Substitutions in an antibody Fv against a bacterial monooxygenase

The surface in question belongs to a bacterial antibiotic biosynthesis monooxygenase, where an antibody Fv covered a patch of helices, strands and connecting loops. All structures and outcomes here were model predictions, not experimental results.

Target sequence: MSEARVSNNKTEFAVIYQWLIKPGKETQFRKAWEGLTLLQMNNRGSRGSRLHKSEQGTWIAYAQWVDKKSWEASCEQKPEDEMWSQLMLDAVEDTWPPTFLAPIADHLMPEQLASQGLTGPHVKH

Starting Fv: VH: EVQLQQSGTVLARPGASVKMSCKASGYIFFMPYVHWVKQRPGQGLEWIGTIDTYKGDTSYNQKFKGKAKLTAVTSASTAYMEVSSLTNEDSAVYYCTRGYSKRLAAFAYWGQGTSVTVSS VL: DVLMTQTPLSLPVSLGDQASISCRSSQSLLHSNGNNYLEWYLQKPGQSPKLLIYKASNRYSGVPDRFSGSGSGTDFTLKISRVEAEDLGVYYCFQSLSGPTFGGGTKLEIK

Predicted starting complex, target first:
């Protein structure tokens, strides 16, 4: 097996967003959210995000960033795709202020390691 | 850091107009609205109006229609308010703040205020 | 216009007391989505207002847990379980559902 190395570039900041989506605009929101999220990952220091639908019917994203400064810098820039930004905003019925998080422990299993089916260290040197 | 920075103190004559600015940086995707709030010395807060900085749509407190005009320059991340036909009643501190949606204000981020003094 | 009535106008307290501030709206602030669009702010002398509570009962990040909001529809209450010196100032309720309006304010001050 080739050796896999985990970068020491840890996520130091996370954000929880919550929205109520306009009825009938769920697909519009998701597509716009995905497009913007991928641009943020490629160009602005996002370390990824996961979008969820809660049992209460609101939509929740858990977003990871290198640090708060990276997130703030991204917020100060113009949208990389103004159409997707407008489509996303147009689909929102209501929102909540974001919840800011400092990660203190992380035991999430990366999806590419799912073939190993184990908890803990999977990678051999 | 997410900050709103407002233009400086204005001394004006009755009948003049003043245009003040609010540079609103940070968190653009979920806070498209810039709101303006008036406070006279020793008095309470009055909501003036809001502008959607992406669409340019405005909404005003009826009391301020024709008195205040809201604009924005998205490329400069700056919102503006012009107050016209100034009288002593327009002497106040004017705050800008950011809102989350049409129904949720949740003003967590405020400018420092612009003091306007109208003297005869 | 939605009229927002706060009581009392002035609330003298001793440090450590519980304080309770009422806000009544002329129209229901409860939206069909189940949320009340009522917020509470504190303004200290010479400062911008600070958000305390949104959607009637949700504490904003960093707000001490001695602050709590309650109520629905037209009647809302802000409670401070143990008043500290830093809590002194003017409290405003604010509705954002229909033509946003502030209440007249309640001054929390030392007896």
């Amino acid at each position: 097996m080739s050796e896999a190395r985990v970068s020491n570039n840890k996520t130091e900041f996370a954000v929880i967003y919550q929205w109520l989506i306009k009825p009938g605009k769920e697909t519009q929101f998701r597509k716009a959210w995905e497009g913007l999220t991928l641009l943020q990952m490629n160009n602005r220091g996002s370390r990824g995000s996961r979008l969820h639908k809660s049992e209460q019917g609101t939509w929740i994203a858990y977003a990871q960033w290198v640090d708060k400064k990276s997130w703030e810098a991204s917020c100060e820039q113009k949208p990389e795709d103004e159409m997707w930004s407008q489509l996303m905003l147009d689909a929102v019925e209501d929102t909540w202020p974001p919840t800011f998080l400092a990660p203190i422990a992380d035991h999430l299993m990366p999806e590419q390691l799912a073939s190993q089916g184990l908890t803990g260290p999977h990678v051999k040197h | 850091e997410v900050q709103l920075q407002q233009s400086g103190t204005v001394l004006a004559r009755p009948g003049a107009s003043v245009k003040m600015s609010c540079k609103a940086s940070g968190y653009i995707f979920f806070m498209p609205y810039v709101h303006w709030v008036k406070q006279r010395p020793g008095q309470g807060l009055e909501w003036i109006g809001t502008i959607d900085t992406y669409k340019g749509d405005t909404s005003y407190n009826q009391k301020f229609k024709g008195k205040a005009k809201l604009t924005a320059v998205t490329s400069a991340s700056t919102a503006y308010m012009e107050v016209s036909s100034l009288t002593n009643e327009d002497s106040a501190v004017y705050y800008c703040t950011r809102g989350y949606s049409k129904r949720l204000a949740a003003f967590a981020y405020w400018g420092q205020g612009t003091s306007v003094t109208v003297s005869s | 216009d939605v009229l927002m009535t706060q009581t009392p106008l002035s609330l003298p307290v001793s440090l450590g007391d519980q304080a309770s501030i009422s806000c009544r709206s002329s129209q229901s602030l409860l939206h069909s989505n189940g949320n009340n669009y009522l917020e509470w702010y504190l303004q200290k002398p010479g400062q911008s207002p600070k958000l305390l509570i949104y959607k009637a009962s949700n504490r904003y990040s960093g707000v001490p847990d001695r602050f709590s909001g309650s109520g629905s529809g037209t009647d809302f209450t802000l409670k401070i379980s143990r008043v500290e010196a830093e809590d002194l100032g003017v409290y405003y309720c604010f509705q954002s559902l229909s033509g946003p309006t502030f209440g007249g304010g309640t001054k929390l001050e030392i007896k």

H: and L: mark the binder's heavy and light chains, and residues without a prefix are the target's. Numbering runs sequentially along each chain, not by an antibody scheme. Each step modified the current lead, the best design up to that point, and was compared with it.

Step 1. As a variant of the starting design, H:Y100K in CDR-H3 was predicted to be a much weaker binder. The tyrosine had rested against T95, P97 and P98, whereas the lysine variant could not be placed reliably on the target. Prolines pair well with aromatic rings, and a flexible, charged side chain was probably a poor replacement.

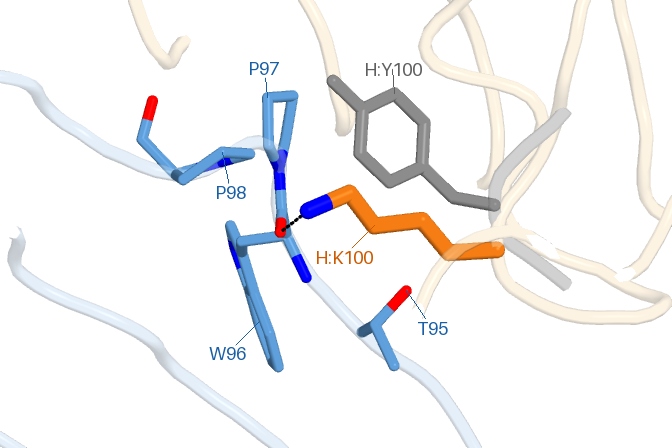
H:Y100K near T95, W96, P97 and P98, with the old side chain in gray, the new one in orange and target residues in blue. Throughout, dashed lines are the polar contacts of just the one model drawn; the text goes by what most predictions agree on, which may be fewer bonds.

Step 2. Carrying H:F29L in CDR-H1 and L:Y54M in the framework, the modelled complex appeared less stable than the current lead. H:F29 had only grazed Q40, S85 and L89, and the leucine sat against C75 instead. The methionine kept the tyrosine's contact with P97, while H:Y54 gained a hydrogen bond and packing with Q77. Losing either aromatic ring may have hurt, but the contacts did not explain the decline.

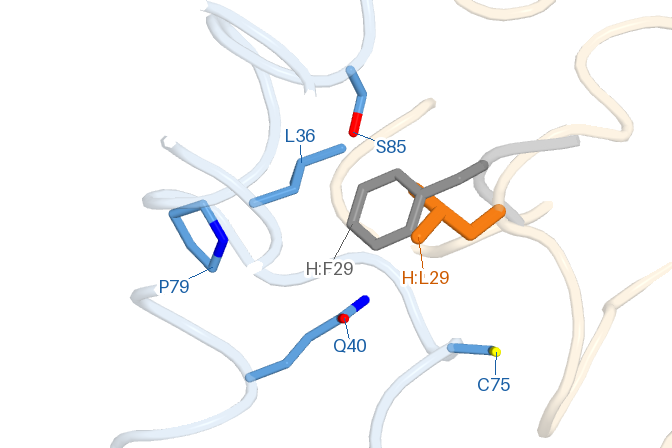
H:F29L among L36, Q40, C75, P79 and S85.

Step 3. For predicted binding, combining H:Y109A, L:Y54I and L:K55Y was very harmful. No dependable binding arrangement emerged. H:Y109 had merely brushed F100, and L:Y54 had leaned on P97. L:K55 in CDR-L2 had done more, forming a salt bridge with D94, hydrogen bonding to the T95 backbone and lying against W96. Removing its charge was a plausible cause, though not an isolated one.

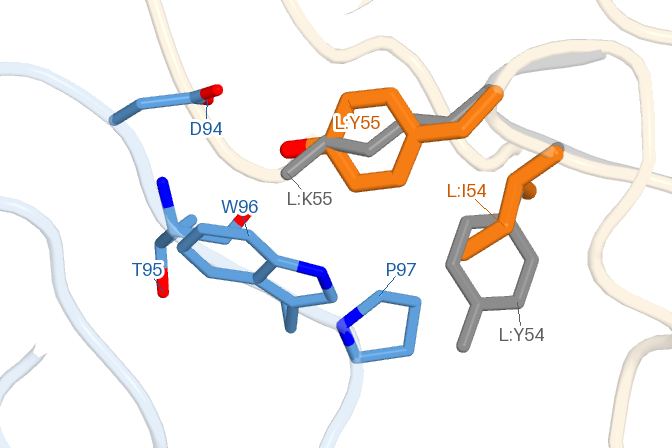
L:K55Y and L:Y54I beside D94, T95, W96 and P97, with the variant overlaid on the earlier design's pose.

Step 4. With H:Y27S, H:Y100K and L:Y37W installed, the prediction left the current lead as by far the better binder. The variant's position on the target was uncertain. Previously, H:Y27 had touched C75, H:Y100 had covered the proline patch, and L:Y37 had hydrogen bonded to D94. Since H:Y100K alone had been enough for such a result, little could be learned about the other two.

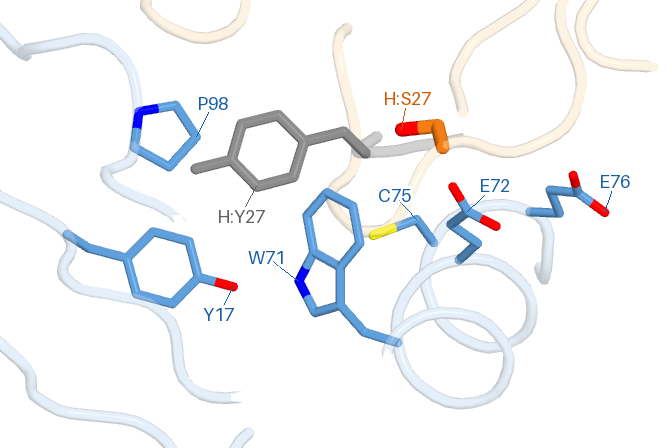
H:Y27S near W71, E72, C75 and E76, with the variant overlaid on the earlier design's pose.

Step 5. The variant with H:I28F and H:L104Y was predicted to be about as effective a binder as the current lead. H:I28 had contacted C75, and H:L104 had contacted T95 and W96, but neither new ring engaged the target consistently. H:Y100 also lost T95, and H:K102 came near the similarly charged K22. The unchanged outcome suggested that the original hydrophobic contacts had contributed little.

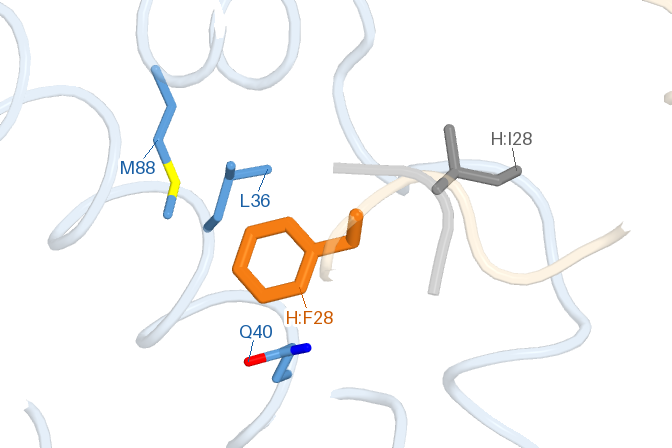
H:I28F with L36, Q40 and M88, with the old binder overlaid on the new pose.

Step 6. With H:L104T in CDR-H3, the computed complex appeared more stable than the current lead. The leucine's packing against T95 and W96 gave way to a hydrogen bond from threonine to D94, and H:Y27 picked up contact with K78. A small hydroxyl donor seemed to suit the nearby carboxylate better than a hydrocarbon did. This variant became the current lead.

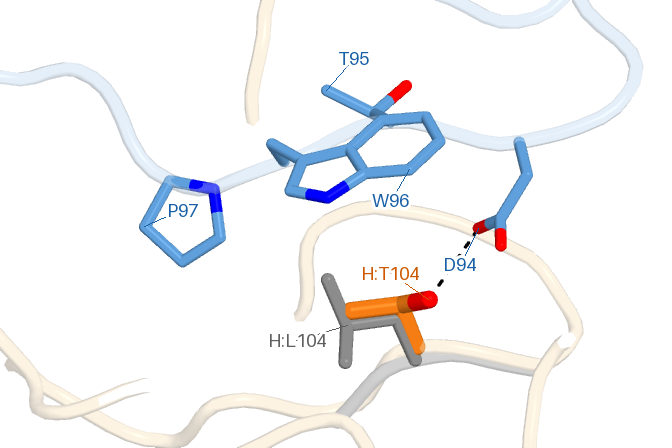
H:L104T beside D94, T95, W96 and P97.

Step 7. H:S101D, also in CDR-H3, was strongly detrimental to predicted binding. The serine had hydrogen bonded to D94, and with aspartate there the model found no convincing placement. The likely reason was that a donor had been replaced by a negative charge facing another negative charge.

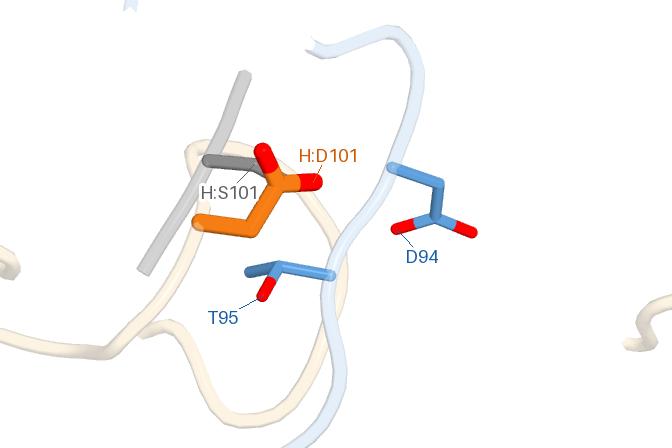
H:S101D next to D94 and T95.

Step 8. Given H:I28L, H:Y109F and L:N35L, the variant was expected to roughly match the current lead. H:28 stayed at the fringe of C75, and H:109 lost its faint contact with F100. In CDR-L1, L:N35 had hydrogen bonded to D94, whereas the leucine settled against W96, possibly an even trade. Contacts from H:F30 to Y17 and from the H:S75 backbone to K78 also disappeared. The current lead was kept.

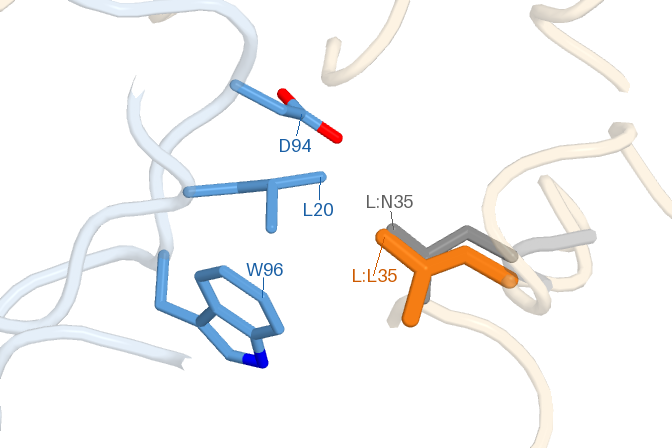
L:N35L with L20, D94 and W96.

Step 9. Relative to the current lead, the variant with H:I28V, H:F29W and H:Y100W was a stronger predicted binder. H:V28 remained marginal at C75, and H:W100 kept the contacts with T95, P97 and P98. The clearest change was at H:29, where phenylalanine had only skimmed L36, S85 and L89 but tryptophan pressed against them. The larger ring plausibly filled this mostly hydrophobic helical site better, although its effect was not isolated. H:S101 also gained packing with D94, while the H:S75 bond to K78 was lost. All three substitutions entered the current lead.

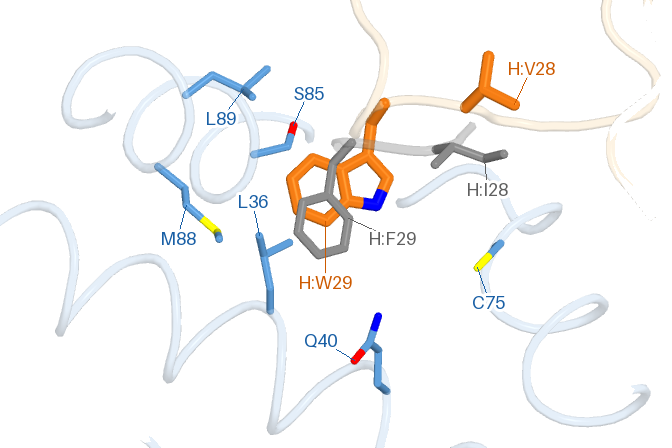
H:F29W and H:I28V near L36, C75, S85, M88 and L89.

Step 10. Bearing H:R103D, L:N35L and L:Y54F, the modelled complex looked less stable than the current lead. H:R103 in CDR-H3 had formed a salt bridge with E93, while the aspartate made no lasting contact, and H:S101 lost its packing with D94. L:L35 again lay against W96, and L:F54 preserved the contacts with W96 and P97. Charge reversal beside an acidic strand was therefore the leading suspect.

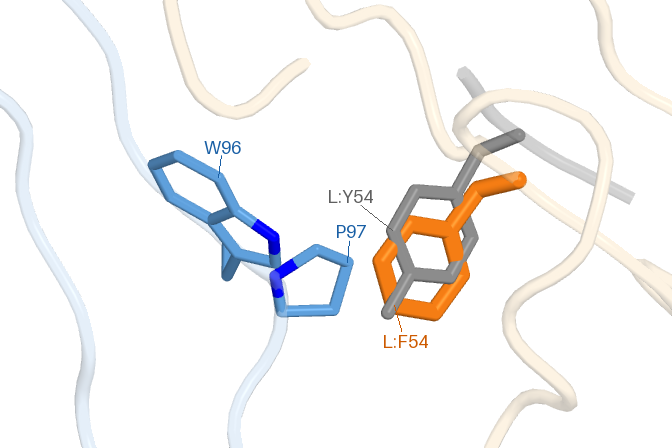
L:Y54F beside W96 and P97.

Step 11. For computed binding, H:S101N with H:T104Y was a large setback. The serine and threonine had both hydrogen bonded to D94, and the threonine had by now also bonded to the T95 backbone. Their replacements made only glancing contact with D94, and H:W100 lost T95. The larger side chains apparently could not reproduce the short-range bonding geometry.

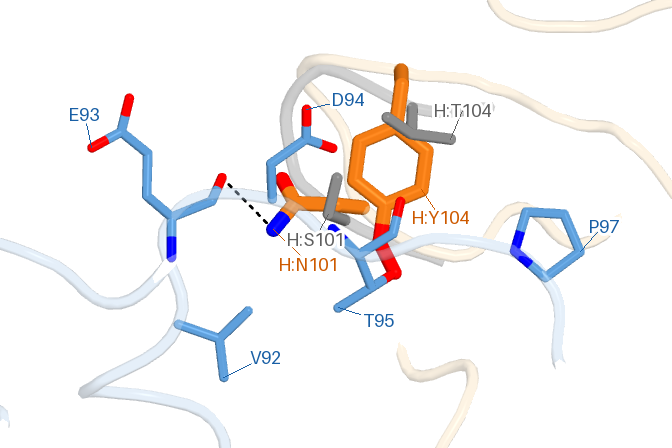
H:S101N and H:T104Y near E93, D94, T95 and P97.

Step 12. Against a variant with H:W29F, H:Y54G and H:W100Y, the current lead was expected to remain the better binder. The phenylalanine at H:29 contacted Y17 and M88 instead of L36, S85 and L89. H:Y54 in CDR-H2 had covered Q86 and L89, but glycine hardly reached Q86. H:Y100 retained the proline patch, and H:F30 gained W71. Reduced aromatic coverage of the helical surface was a reasonable explanation, though the substitutions could not be separated.

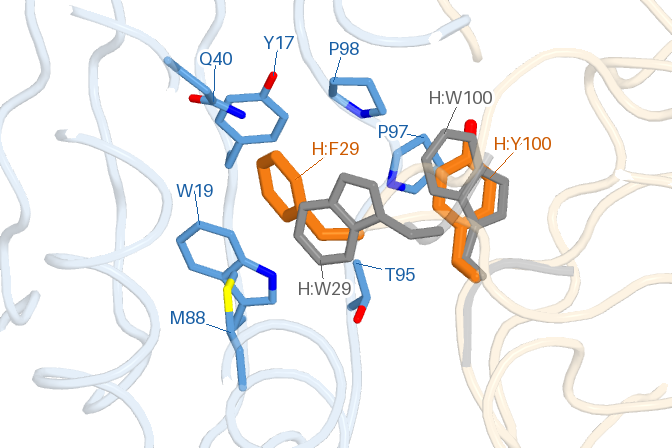
H:W29F and H:W100Y with Y17, M88, T95, P97 and P98.

Step 13. As a variant of the current lead, H:T104S was predicted to bind more weakly. Serine kept a hydroxyl, yet the hydrogen bonds to D94 and the T95 backbone faded to slight contact. Threonine's branching methyl group probably helped hold the hydroxyl in position, so polarity alone was not enough.

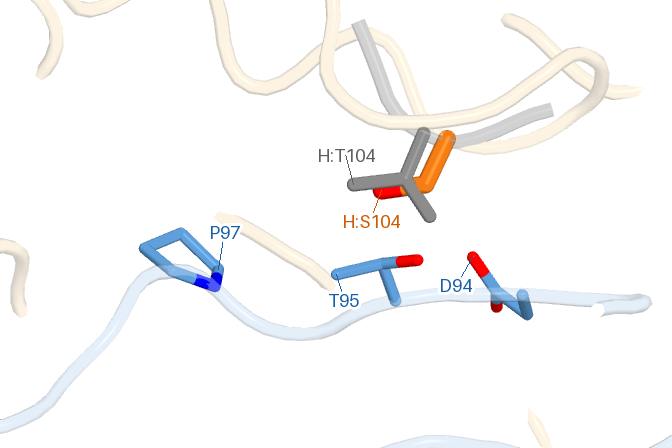
H:T104S beside D94, T95 and P97.

Step 14. Carrying H:F30W in CDR-H1, the predicted complex appeared about as stable as the current lead. Both rings rested against C75, and the larger one found no additional partner, which may be why extra size brought nothing. The phenylalanine stayed.

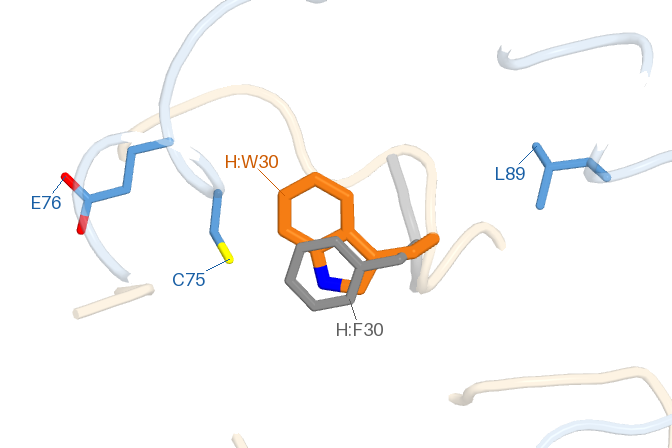
H:F30W near C75, E76 and L89.

Step 15. Together, H:Y54L, H:W100Y and L:Y37W did major harm to predicted binding. Leucine only brushed Q86 and L89, where H:Y54 had made firm contact. Tryptophan at L:37 lost the tyrosine's hydrogen bond and packing with D94. L:K55 also lost its bond to the T95 backbone, and L:N33 left L20, although H:Y100 kept the proline patch. Weakening the helical and strand contacts at once probably accounted for the size of the drop.

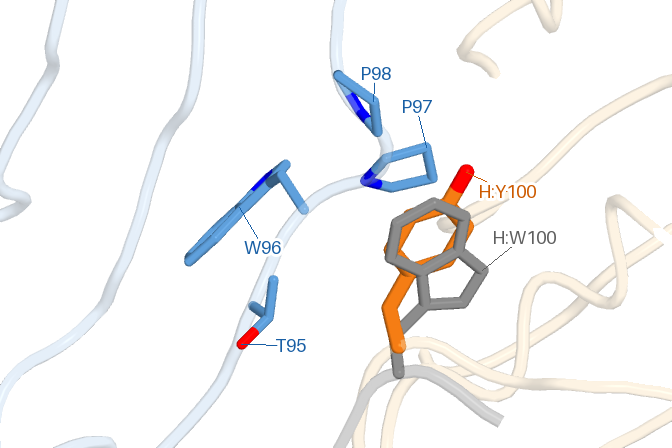
H:W100Y beside T95, W96, P97 and P98.

Step 16. With H:Y27G and L:N58V in place, the current lead was predicted to be outperformed. H:Y27 in CDR-H1 had contacted K78 and P79 and hydrogen bonded to E82 and, backbone to backbone, to E76. Glycine only skirted C75 and E76, and neither residue at L:58 engaged the target steadily. Meanwhile, H:W29 gained Q77 and H:F30 gained W71. Glycine may have let the loop seat these rings better, but the contacts did not fully explain the improvement. Both substitutions were kept.

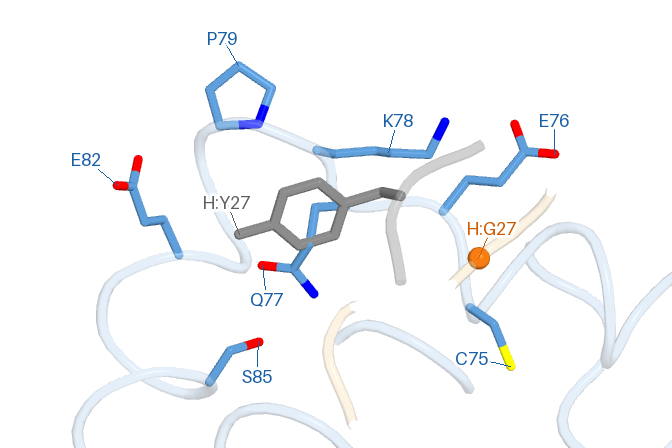
H:Y27G near C75, E76, K78, P79 and E82.

The best design overall came from step 16 and carried H:Y27G, H:I28V, H:F29W, H:Y100W, H:L104T and L:N58V. It was predicted to bind far better than the starting Fv, with a confidently modelled interface.

Final Fv: VH: EVQLQQSGTVLARPGASVKMSCKASGGVWFMPYVHWVKQRPGQGLEWIGTIDTYKGDTSYNQKFKGKAKLTAVTSASTAYMEVSSLTNEDSAVYYCTRGWSKRTAAFAYWGQGTSVTVSS VL: DVLMTQTPLSLPVSLGDQASISCRSSQSLLHSNGNNYLEWYLQKPGQSPKLLIYKASVRYSGVPDRFSGSGSGTDFTLKISRVEAEDLGVYYCFQSLSGPTFGGGTKLEIK

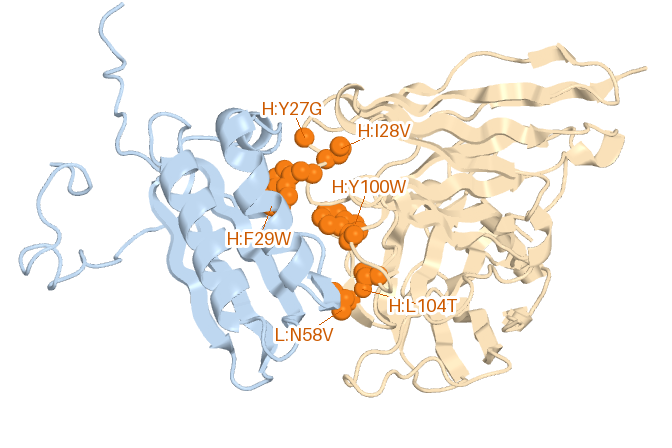
The whole final complex, with the target in pale blue, the binder in pale orange and side chains that differ from the start as orange spheres.

On the acidic strand, the predictions favored well-placed donors and positive charges: H:S101, H:T104, L:Y37 and L:K55 around D94, with H:R103 opposite E93. The neighboring prolines suited aromatic rings, with tryptophan or tyrosine at H:100 and a ring at L:54. On the helical side, the favored designs had H:W29 against L36, S85, M88 and L89, an aromatic H:30 by W71 and C75, and H:Y54 over Q86 and L89. H:28 tolerated several hydrophobic residues, and H:27 did not need a large side chain.

The clearest things to avoid, each tested alone, were lysine at H:100, aspartate at H:101 and serine in place of H:T104. With less certainty, because the substitutions came in groups, the predictions also disfavored an acid at H:103, bulkier replacements for the donors around D94, and removing the ring at H:54.